User: The target is an AP2 domain protein from Selenomonas.

Target sequence: MMYEDEVGTVYYVAPDGKSAKGRLRYSVYYADQGQTPEVLIGAYPTKKDALDRLEAWARLYDWQRIE

Starting minibinder: GELVDLEVRDADGRPLPPEDVPDDLTLDNGEYTEVRVVAVEGDRALYPIELVYEHDGRRLHARAHLWLTPRQARFYDPPAFADLQRILAAQ

Backbone model:
């Protein structure tokens, strides 16, 4: 699941390290066209938590879903 | 943003070992107590932050430093970070 804004920046969720207990954590990343992705915010304890944030921002800023 | 120097303490001020830190604490589900810029480097500012959590009936305090650009700050709790563009423009 990936979103794109009006200037071509893409936003998506991907793994971002592990908790001290070994569970995968997830962050929201962004990448401008031609640039290395960076973390916007995270890490969240589940993929669902990160996706809920991404979808909330996509609605707020009117991003287009592209995957 | 980049988070550095993270430490979590219980209500008695005791640091928690990393394995005792709850997995469900995030930067957007705690209450920020004080945020101010203490350094600027290029297009990003460094904020010492403290978040207060109510977890399992206990109060936890997290302290850290957070590097943010203005772009990144839009996605954090807005009261503490709303002025980042203005602060950096004053440099």

All structures and binding effects here are predicted by computer, not measured in a laboratory. What does the binder swap Q72V do?

Reply: Gln72 is in the binder's first helix, with no assignable contacts because the starting design cannot be placed reliably on the target. Predicted binding is essentially unchanged. The placement is still uncertain with valine, and the starting design remains the baseline.

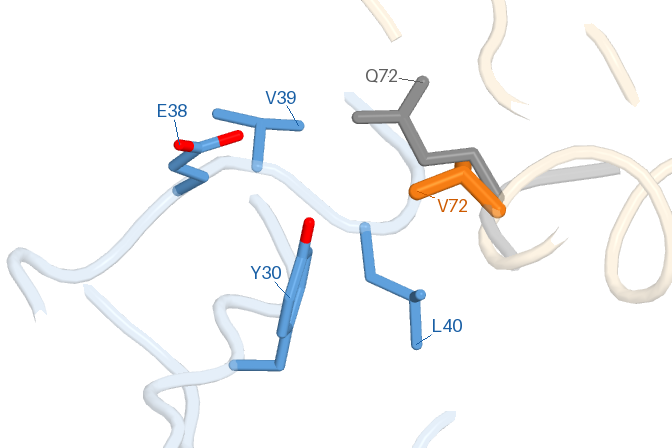
Q72V near target Tyr30, Glu38, Val39 and Leu40, with the old side chain gray, the new one orange and target residues blue. Throughout, dashed lines are the polar contacts of just the one model drawn; the text goes by what most predictions agree on, which may be fewer bonds.

User: What about R71A with Y76I?

Reply: Both lie in that same helix, again without known partners. The pair is predicted to impair binding. This design has no reliable placement either, so contacts cannot explain the loss, and both swaps are dropped.

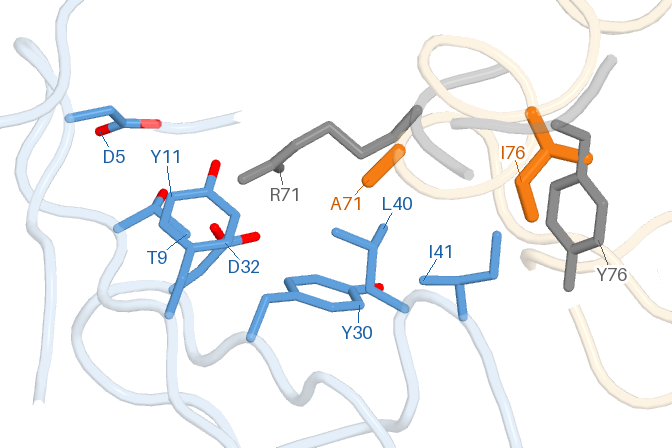
R71A and Y76I, with target residues including Tyr11, Tyr30, Asp32 and Ile41.

User: And G1M with P48A?

Reply: Gly1 starts the binder chain and Pro48 lies in its third strand, neither with an assignable contact. Predicted binding is improved, and the binder now takes a defined position. Its Met1 makes a backbone-to-backbone hydrogen bond with target Val39 and rests against target Val39 and Ile41, while Ala48 makes no lasting contact. Methionine may supply a nonpolar anchor, or removing proline may regularize the strand. The effects cannot be separated, and both swaps enter the baseline.

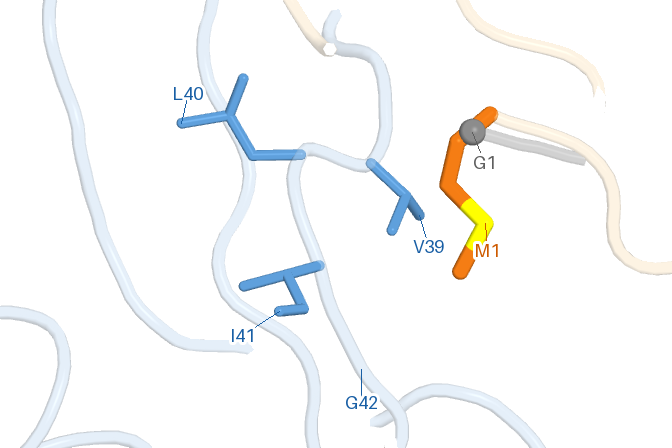
G1M beside target Val39, Leu40, Ile41 and Gly42.

User: How does R71F with Q85R fare?

Reply: Binder Arg71 lies against target Tyr30 and forms a salt bridge with target Asp32. Gln85, in the binder's second helix, has no steady partner. Together the swaps are predicted to improve binding, and both are kept. Phe71 meets target Tyr11 and Tyr30, while Arg85 stays unengaged. An aromatic ring against these tyrosines plausibly outweighs the lost salt bridge, though no design isolates that swap.

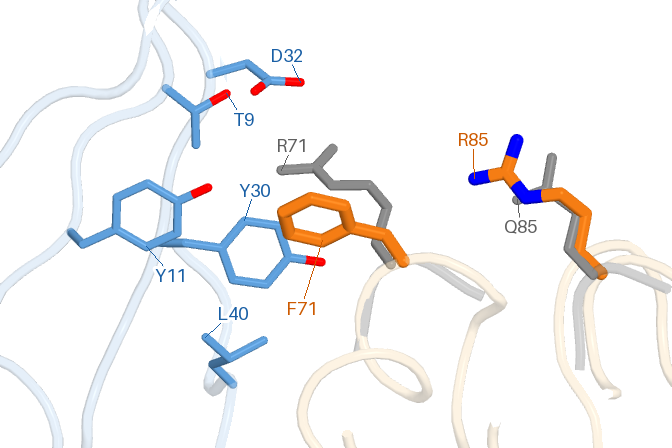
R71F and Q85R, with target Thr9, Tyr11, Tyr30, Asp32 and Leu40.

User: What happens with F81L?

Reply: Phe81, in the binder's second helix, has no consistent target contact in this baseline. Predicted binding is reduced, so phenylalanine stays. Leucine finds no partner either, and binder Asp24 loses its contact with target Pro45. The effect seems indirect, perhaps through altered packing within the binder.

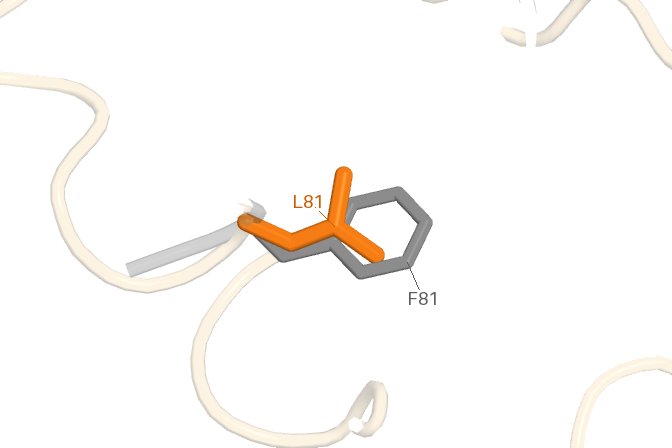
F81L, with no target residue close enough to be drawn.

User: What about D23Y with F75W?

Reply: Binder Asp23, in a loop, touches target Ser19 and forms a salt bridge with target Arg23. Phe75, in the binder's first helix, nestles among target Leu40, Trp57, Tyr61 and Trp63. Predicted binding is sharply reduced, and the design loses its defined position. Tryptophan may be too large for that hydrophobic pocket, and tyrosine removes a charge pair, so either could be responsible. Neither is kept.

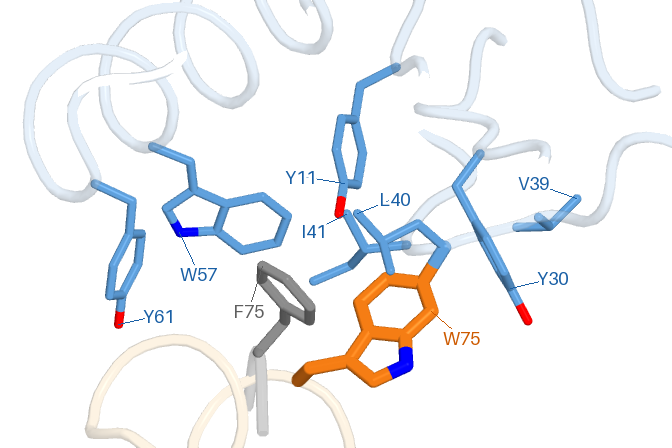
F75W among target residues including Leu40, Trp57 and Tyr61.

User: And T26Q with Q72Y?

Reply: The binder's loop residue Thr26 rests on target Tyr44. Its Gln72 hydrogen-bonds to target Tyr30 and Glu38 and also lies against that tyrosine. These swaps are predicted to impair binding severely, leaving no dependable placement. A bulky ring at 72 could disrupt the hydrogen bonds, although T26Q may contribute. The baseline stands.

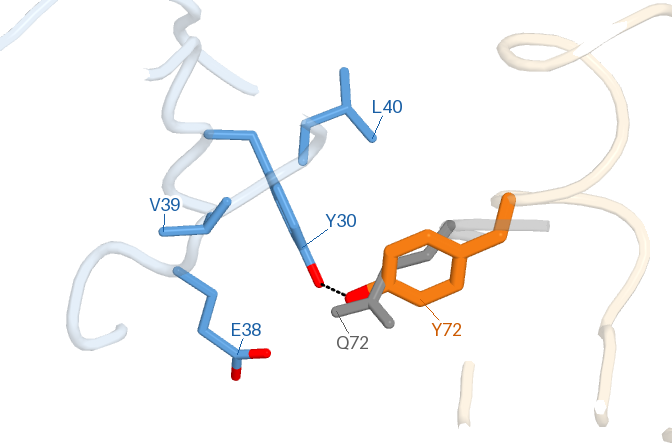
Q72Y near target Tyr30, Glu38, Val39 and Leu40.

User: What does L88I do?

Reply: Leu88, in the binder's second helix, makes no steady contact in this baseline. Predicted binding stays about the same. Isoleucine is also unengaged, which may be why it is tolerated. Binder Met1 picks up target Ile41, and binder Asp23 gains a backbone hydrogen bond with target Arg25, without evident benefit. Leucine is retained.

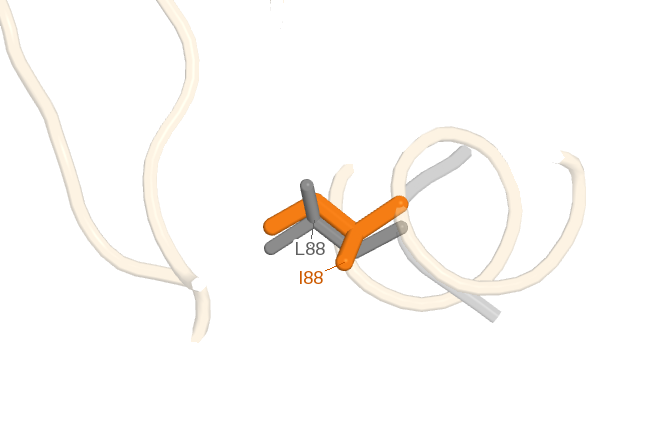
L88I, with no target residue near enough to appear.

User: How about D83E?

Reply: Asp83 is also in the binder's second helix and has no regular partner on the target. The swap improves predicted binding and joins the baseline. Glu83 reaches target Leu60, binder Phe81 now meets target Ile41 and Trp57, and binder Leu84 meets target Ala56. Meanwhile binder Asp23 loses its salt bridge to target Arg23, and binder Asp24 leaves target Pro45. Since the charge is the same, the extra methylene probably helps this helix settle against the target's nonpolar surface.

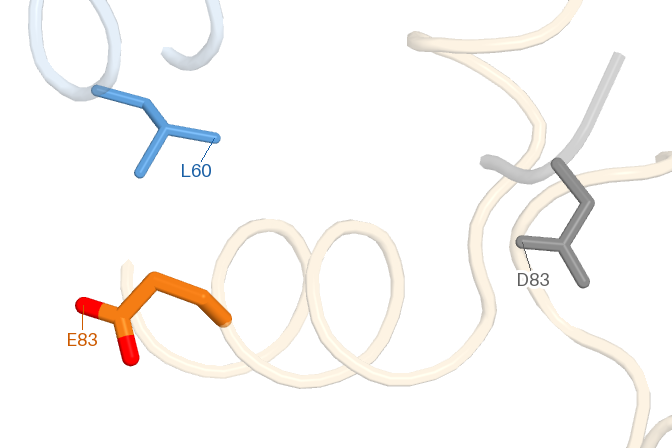
D83E beside target Leu60, with the old binder laid onto the new pose.

User: What comes of L27F?

Reply: Leu27, in a binder loop, only grazes target Gly42. Predicted binding is improved, and Phe27 is carried forward. The ring brushes target Ile41 as well as Gly42. It may cover a little more nonpolar surface, but such faint contacts do not fully explain the gain.

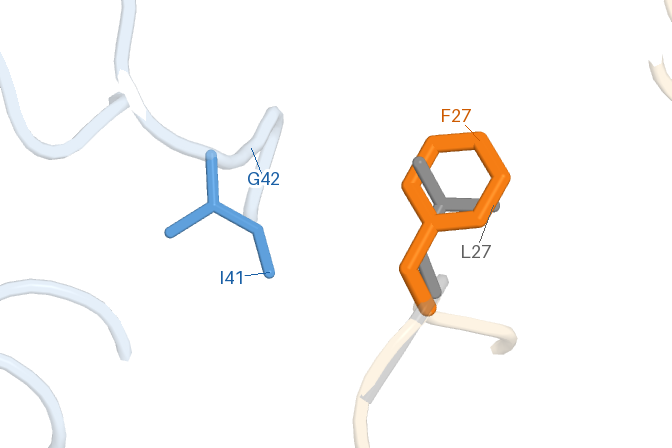
L27F next to target Ile41 and Gly42.

User: And Q72M?

Reply: Binder Gln72 still hydrogen-bonds to target Tyr30 and Glu38. With methionine, predicted binding is greatly reduced. The new side chain lies against target Tyr30, Glu38 and Leu40 but makes neither hydrogen bond. Because the two residues are similar in size, this suggests that the polar amide matters once the binder is seated here. Glutamine stays.

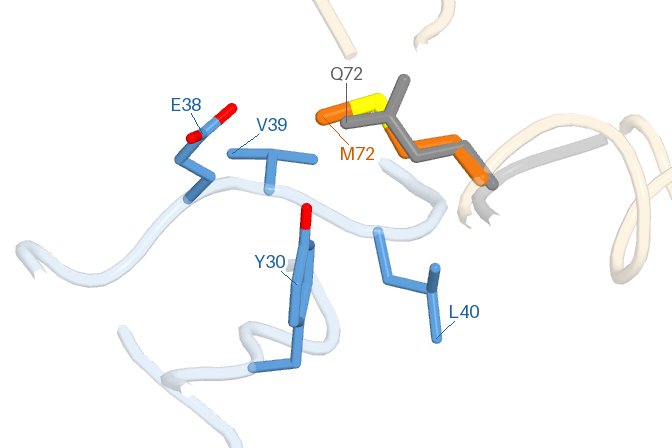
Q72M with target Tyr30, Glu38, Val39 and Leu40.

User: What does F81Y do?

Reply: Binder Phe81 now sits against target Ile41 and Trp57. Adding the hydroxyl is predicted to impair binding strongly, and the swap is dropped. Tyr81 keeps only target Trp57. Elsewhere, binder Asp28 gains target Tyr44 and Arg53, and binder Phe71 gains target Leu40. A polar group may be costly in this hydrophobic spot, whatever contacts form around it.

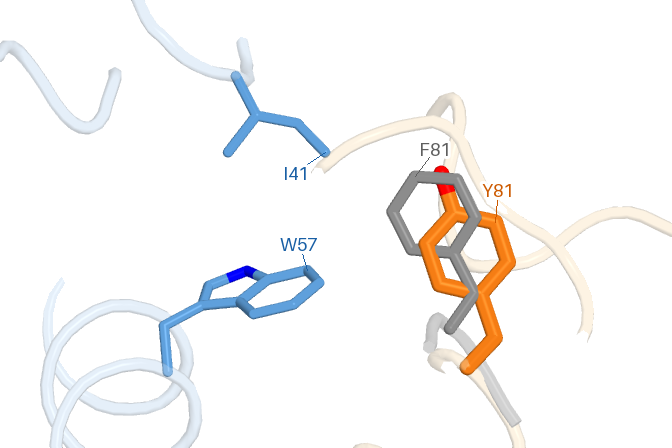
F81Y beside target Ile41 and Trp57.

User: What about P18W with Q72W?

Reply: The binder's loop residue Pro18 just skims target Ala20, while Gln72 holds its hydrogen bonds to target Tyr30 and Glu38. Predicted binding falls steeply, and the design cannot be placed with confidence. Losing the amide is a likely cause, given Q72M, though replacing proline could also unsettle the loop. Both swaps are discarded.

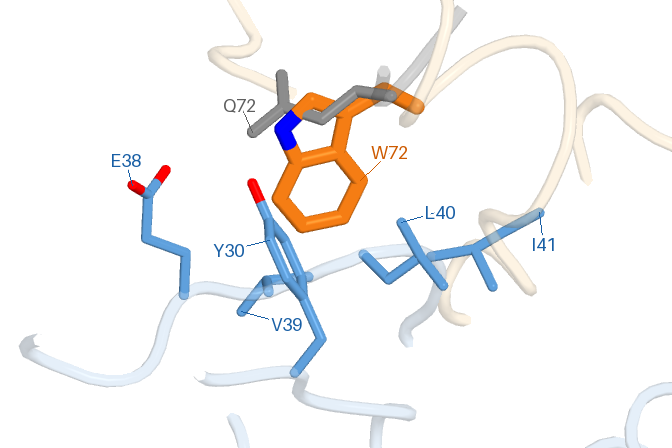
Q72W near target Tyr30, Glu38 and Leu40, with the variant laid onto the earlier design's pose.

User: How does E83P fare?

Reply: Binder Glu83 leans on target Leu60. Proline reduces predicted binding by a wide margin, so glutamate remains. Pro83 has no lasting contact, binder Phe81 loses target Ile41, and binder Leu84 loses target Ala56 and Trp57. Proline lacks the backbone NH used in helical hydrogen bonds and probably distorts this stretch. New contacts from binder Asp23 to target Ser19 and binder Asp28 to target Tyr44 do not compensate.

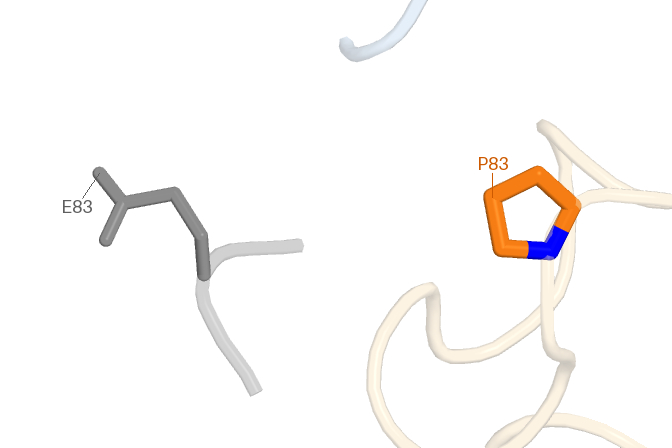
E83P, with the old binder laid onto the new pose and no target residue close enough to be drawn.

User: And V4L with L88A?

Reply: Val4, in the binder's first strand, has no steady target partner, whereas Leu88 now lies against target Asp52, Arg53 and Ala56. The pair is predicted to impair binding heavily and is not kept. Neither new residue holds a contact, and binder Ile87 loses target Ala56, although binder Asp28 and Phe71 gain the same contacts as with F81Y. Alanine is probably too short to support this end of the helix, but an effect of V4L cannot be excluded.

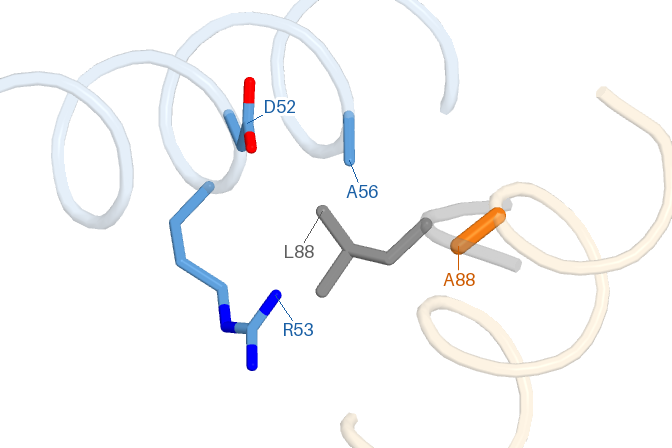
L88A opposite target Asp52, Arg53 and Ala56.

User: What happens with M1V and F75M?

Reply: Binder Met1 touches target Val39 and shares a backbone hydrogen bond with it. Binder Phe75 occupies the pocket of target Leu40, Trp57, Tyr61 and Trp63. Predicted binding is drastically reduced, with no reliable placement left. Methionine may fill the aromatic pocket less well than a ring, and valine may disturb the chain's first contact. Their shares are unknown, and the baseline holds.

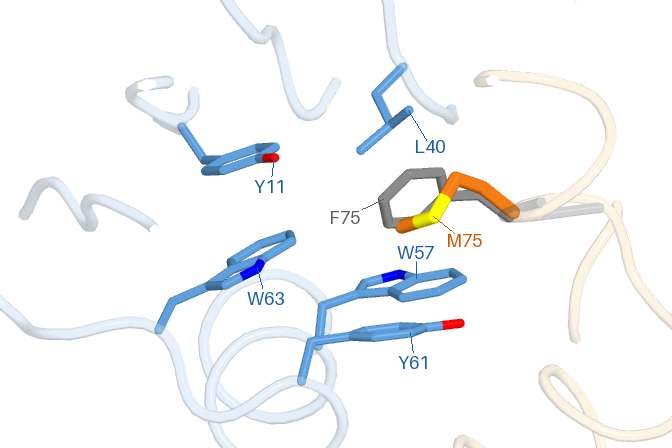
F75M among target Tyr11, Leu40, Trp57, Tyr61 and Trp63.

User: What about L84V?

Reply: Leu84, in the binder's second helix, spans target Ala56 and Trp57. Valine brings a large reduction in predicted binding, so leucine stays. Val84 touches only target Trp57, while binder Asp28 again gains target Tyr44 and Arg53. Valine's shorter reach and weaker preference for helices could both contribute.

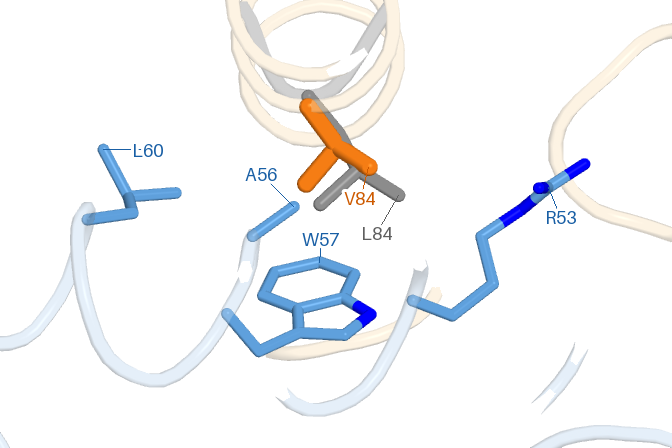
L84V facing target Arg53, Ala56, Trp57 and Leu60.

User: What does F81L do on the present baseline?

Reply: Binder Phe81 contacts target Ile41 and Trp57. This time the swap is predicted to improve binding, and it is kept. Leu81 retains target Trp57, binder Phe27 settles onto target Ile41, and binder Asp28 meets target Tyr44 and Arg53. Those Asp28 contacts also appear in designs that fare poorly, so they cannot alone explain the gain.

The same swap reduces predicted binding before D83E and L27F are present. With the second helix engaged, a smaller side chain that is still nonpolar may leave room for Phe27 to reach the target.

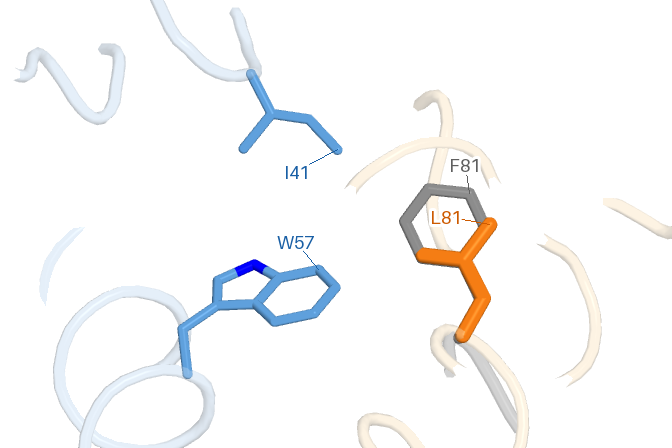
F81L beside target Ile41 and Trp57.

User: Which design is best overall, and what does this target want from a binder?

Reply: The best design carries G1M, L27F, P48A, R71F, F81L, D83E and Q85R, and its predicted binding is greatly improved over the start.

Its sequence: MELVDLEVRDADGRPLPPEDVPDDLTFDNGEYTEVRVVAVEGDRALYAIELVYEHDGRRLHARAHLWLTPFQARFYDPPALAELRRILAAQ

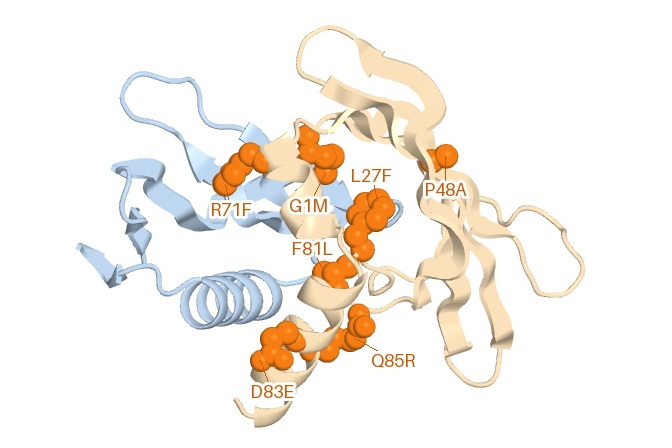
The whole final complex, with the target pale blue, the binder pale orange and side chains that differ from the start as orange spheres.

The predictions favor a mostly hydrophobic face on two binder helices, with a few well-placed polar groups. In the first helix, they favor aromatic Phe71 against target Tyr11, Tyr30 and Leu40, and Phe75 in the pocket of target Leu40, Trp57, Tyr61 and Trp63. Binder Gln72 supplies an amide for target Tyr30 and Glu38, and binder Tyr76 hydrogen-bonds to the backbone of target Leu40.

In the second helix, binder Ala80, Leu81 and Leu84 gather around target Trp57. Binder Glu83 has the length to reach target Leu60, and binder Ile87 and Leu88 extend the nonpolar strip around target Ala56.

At the edges, binder Met1 pairs with the backbone of target Val39, and binder Phe27 covers target Ile41. Binder Asp28 hydrogen-bonds to target Tyr44 and forms a salt bridge with target Arg53, while binder Gln91 hydrogen-bonds to target Arg59.

On the binder, the predictions disfavor losing the amide at 72, adding a hydroxyl at 81, putting proline at 83 or shortening Leu84. Replacing Phe75 or trimming Leu88 to alanine also looks unfavorable, though that evidence comes only from paired swaps. As F81L shows, the side chain favored at one position can change as the rest of the interface changes.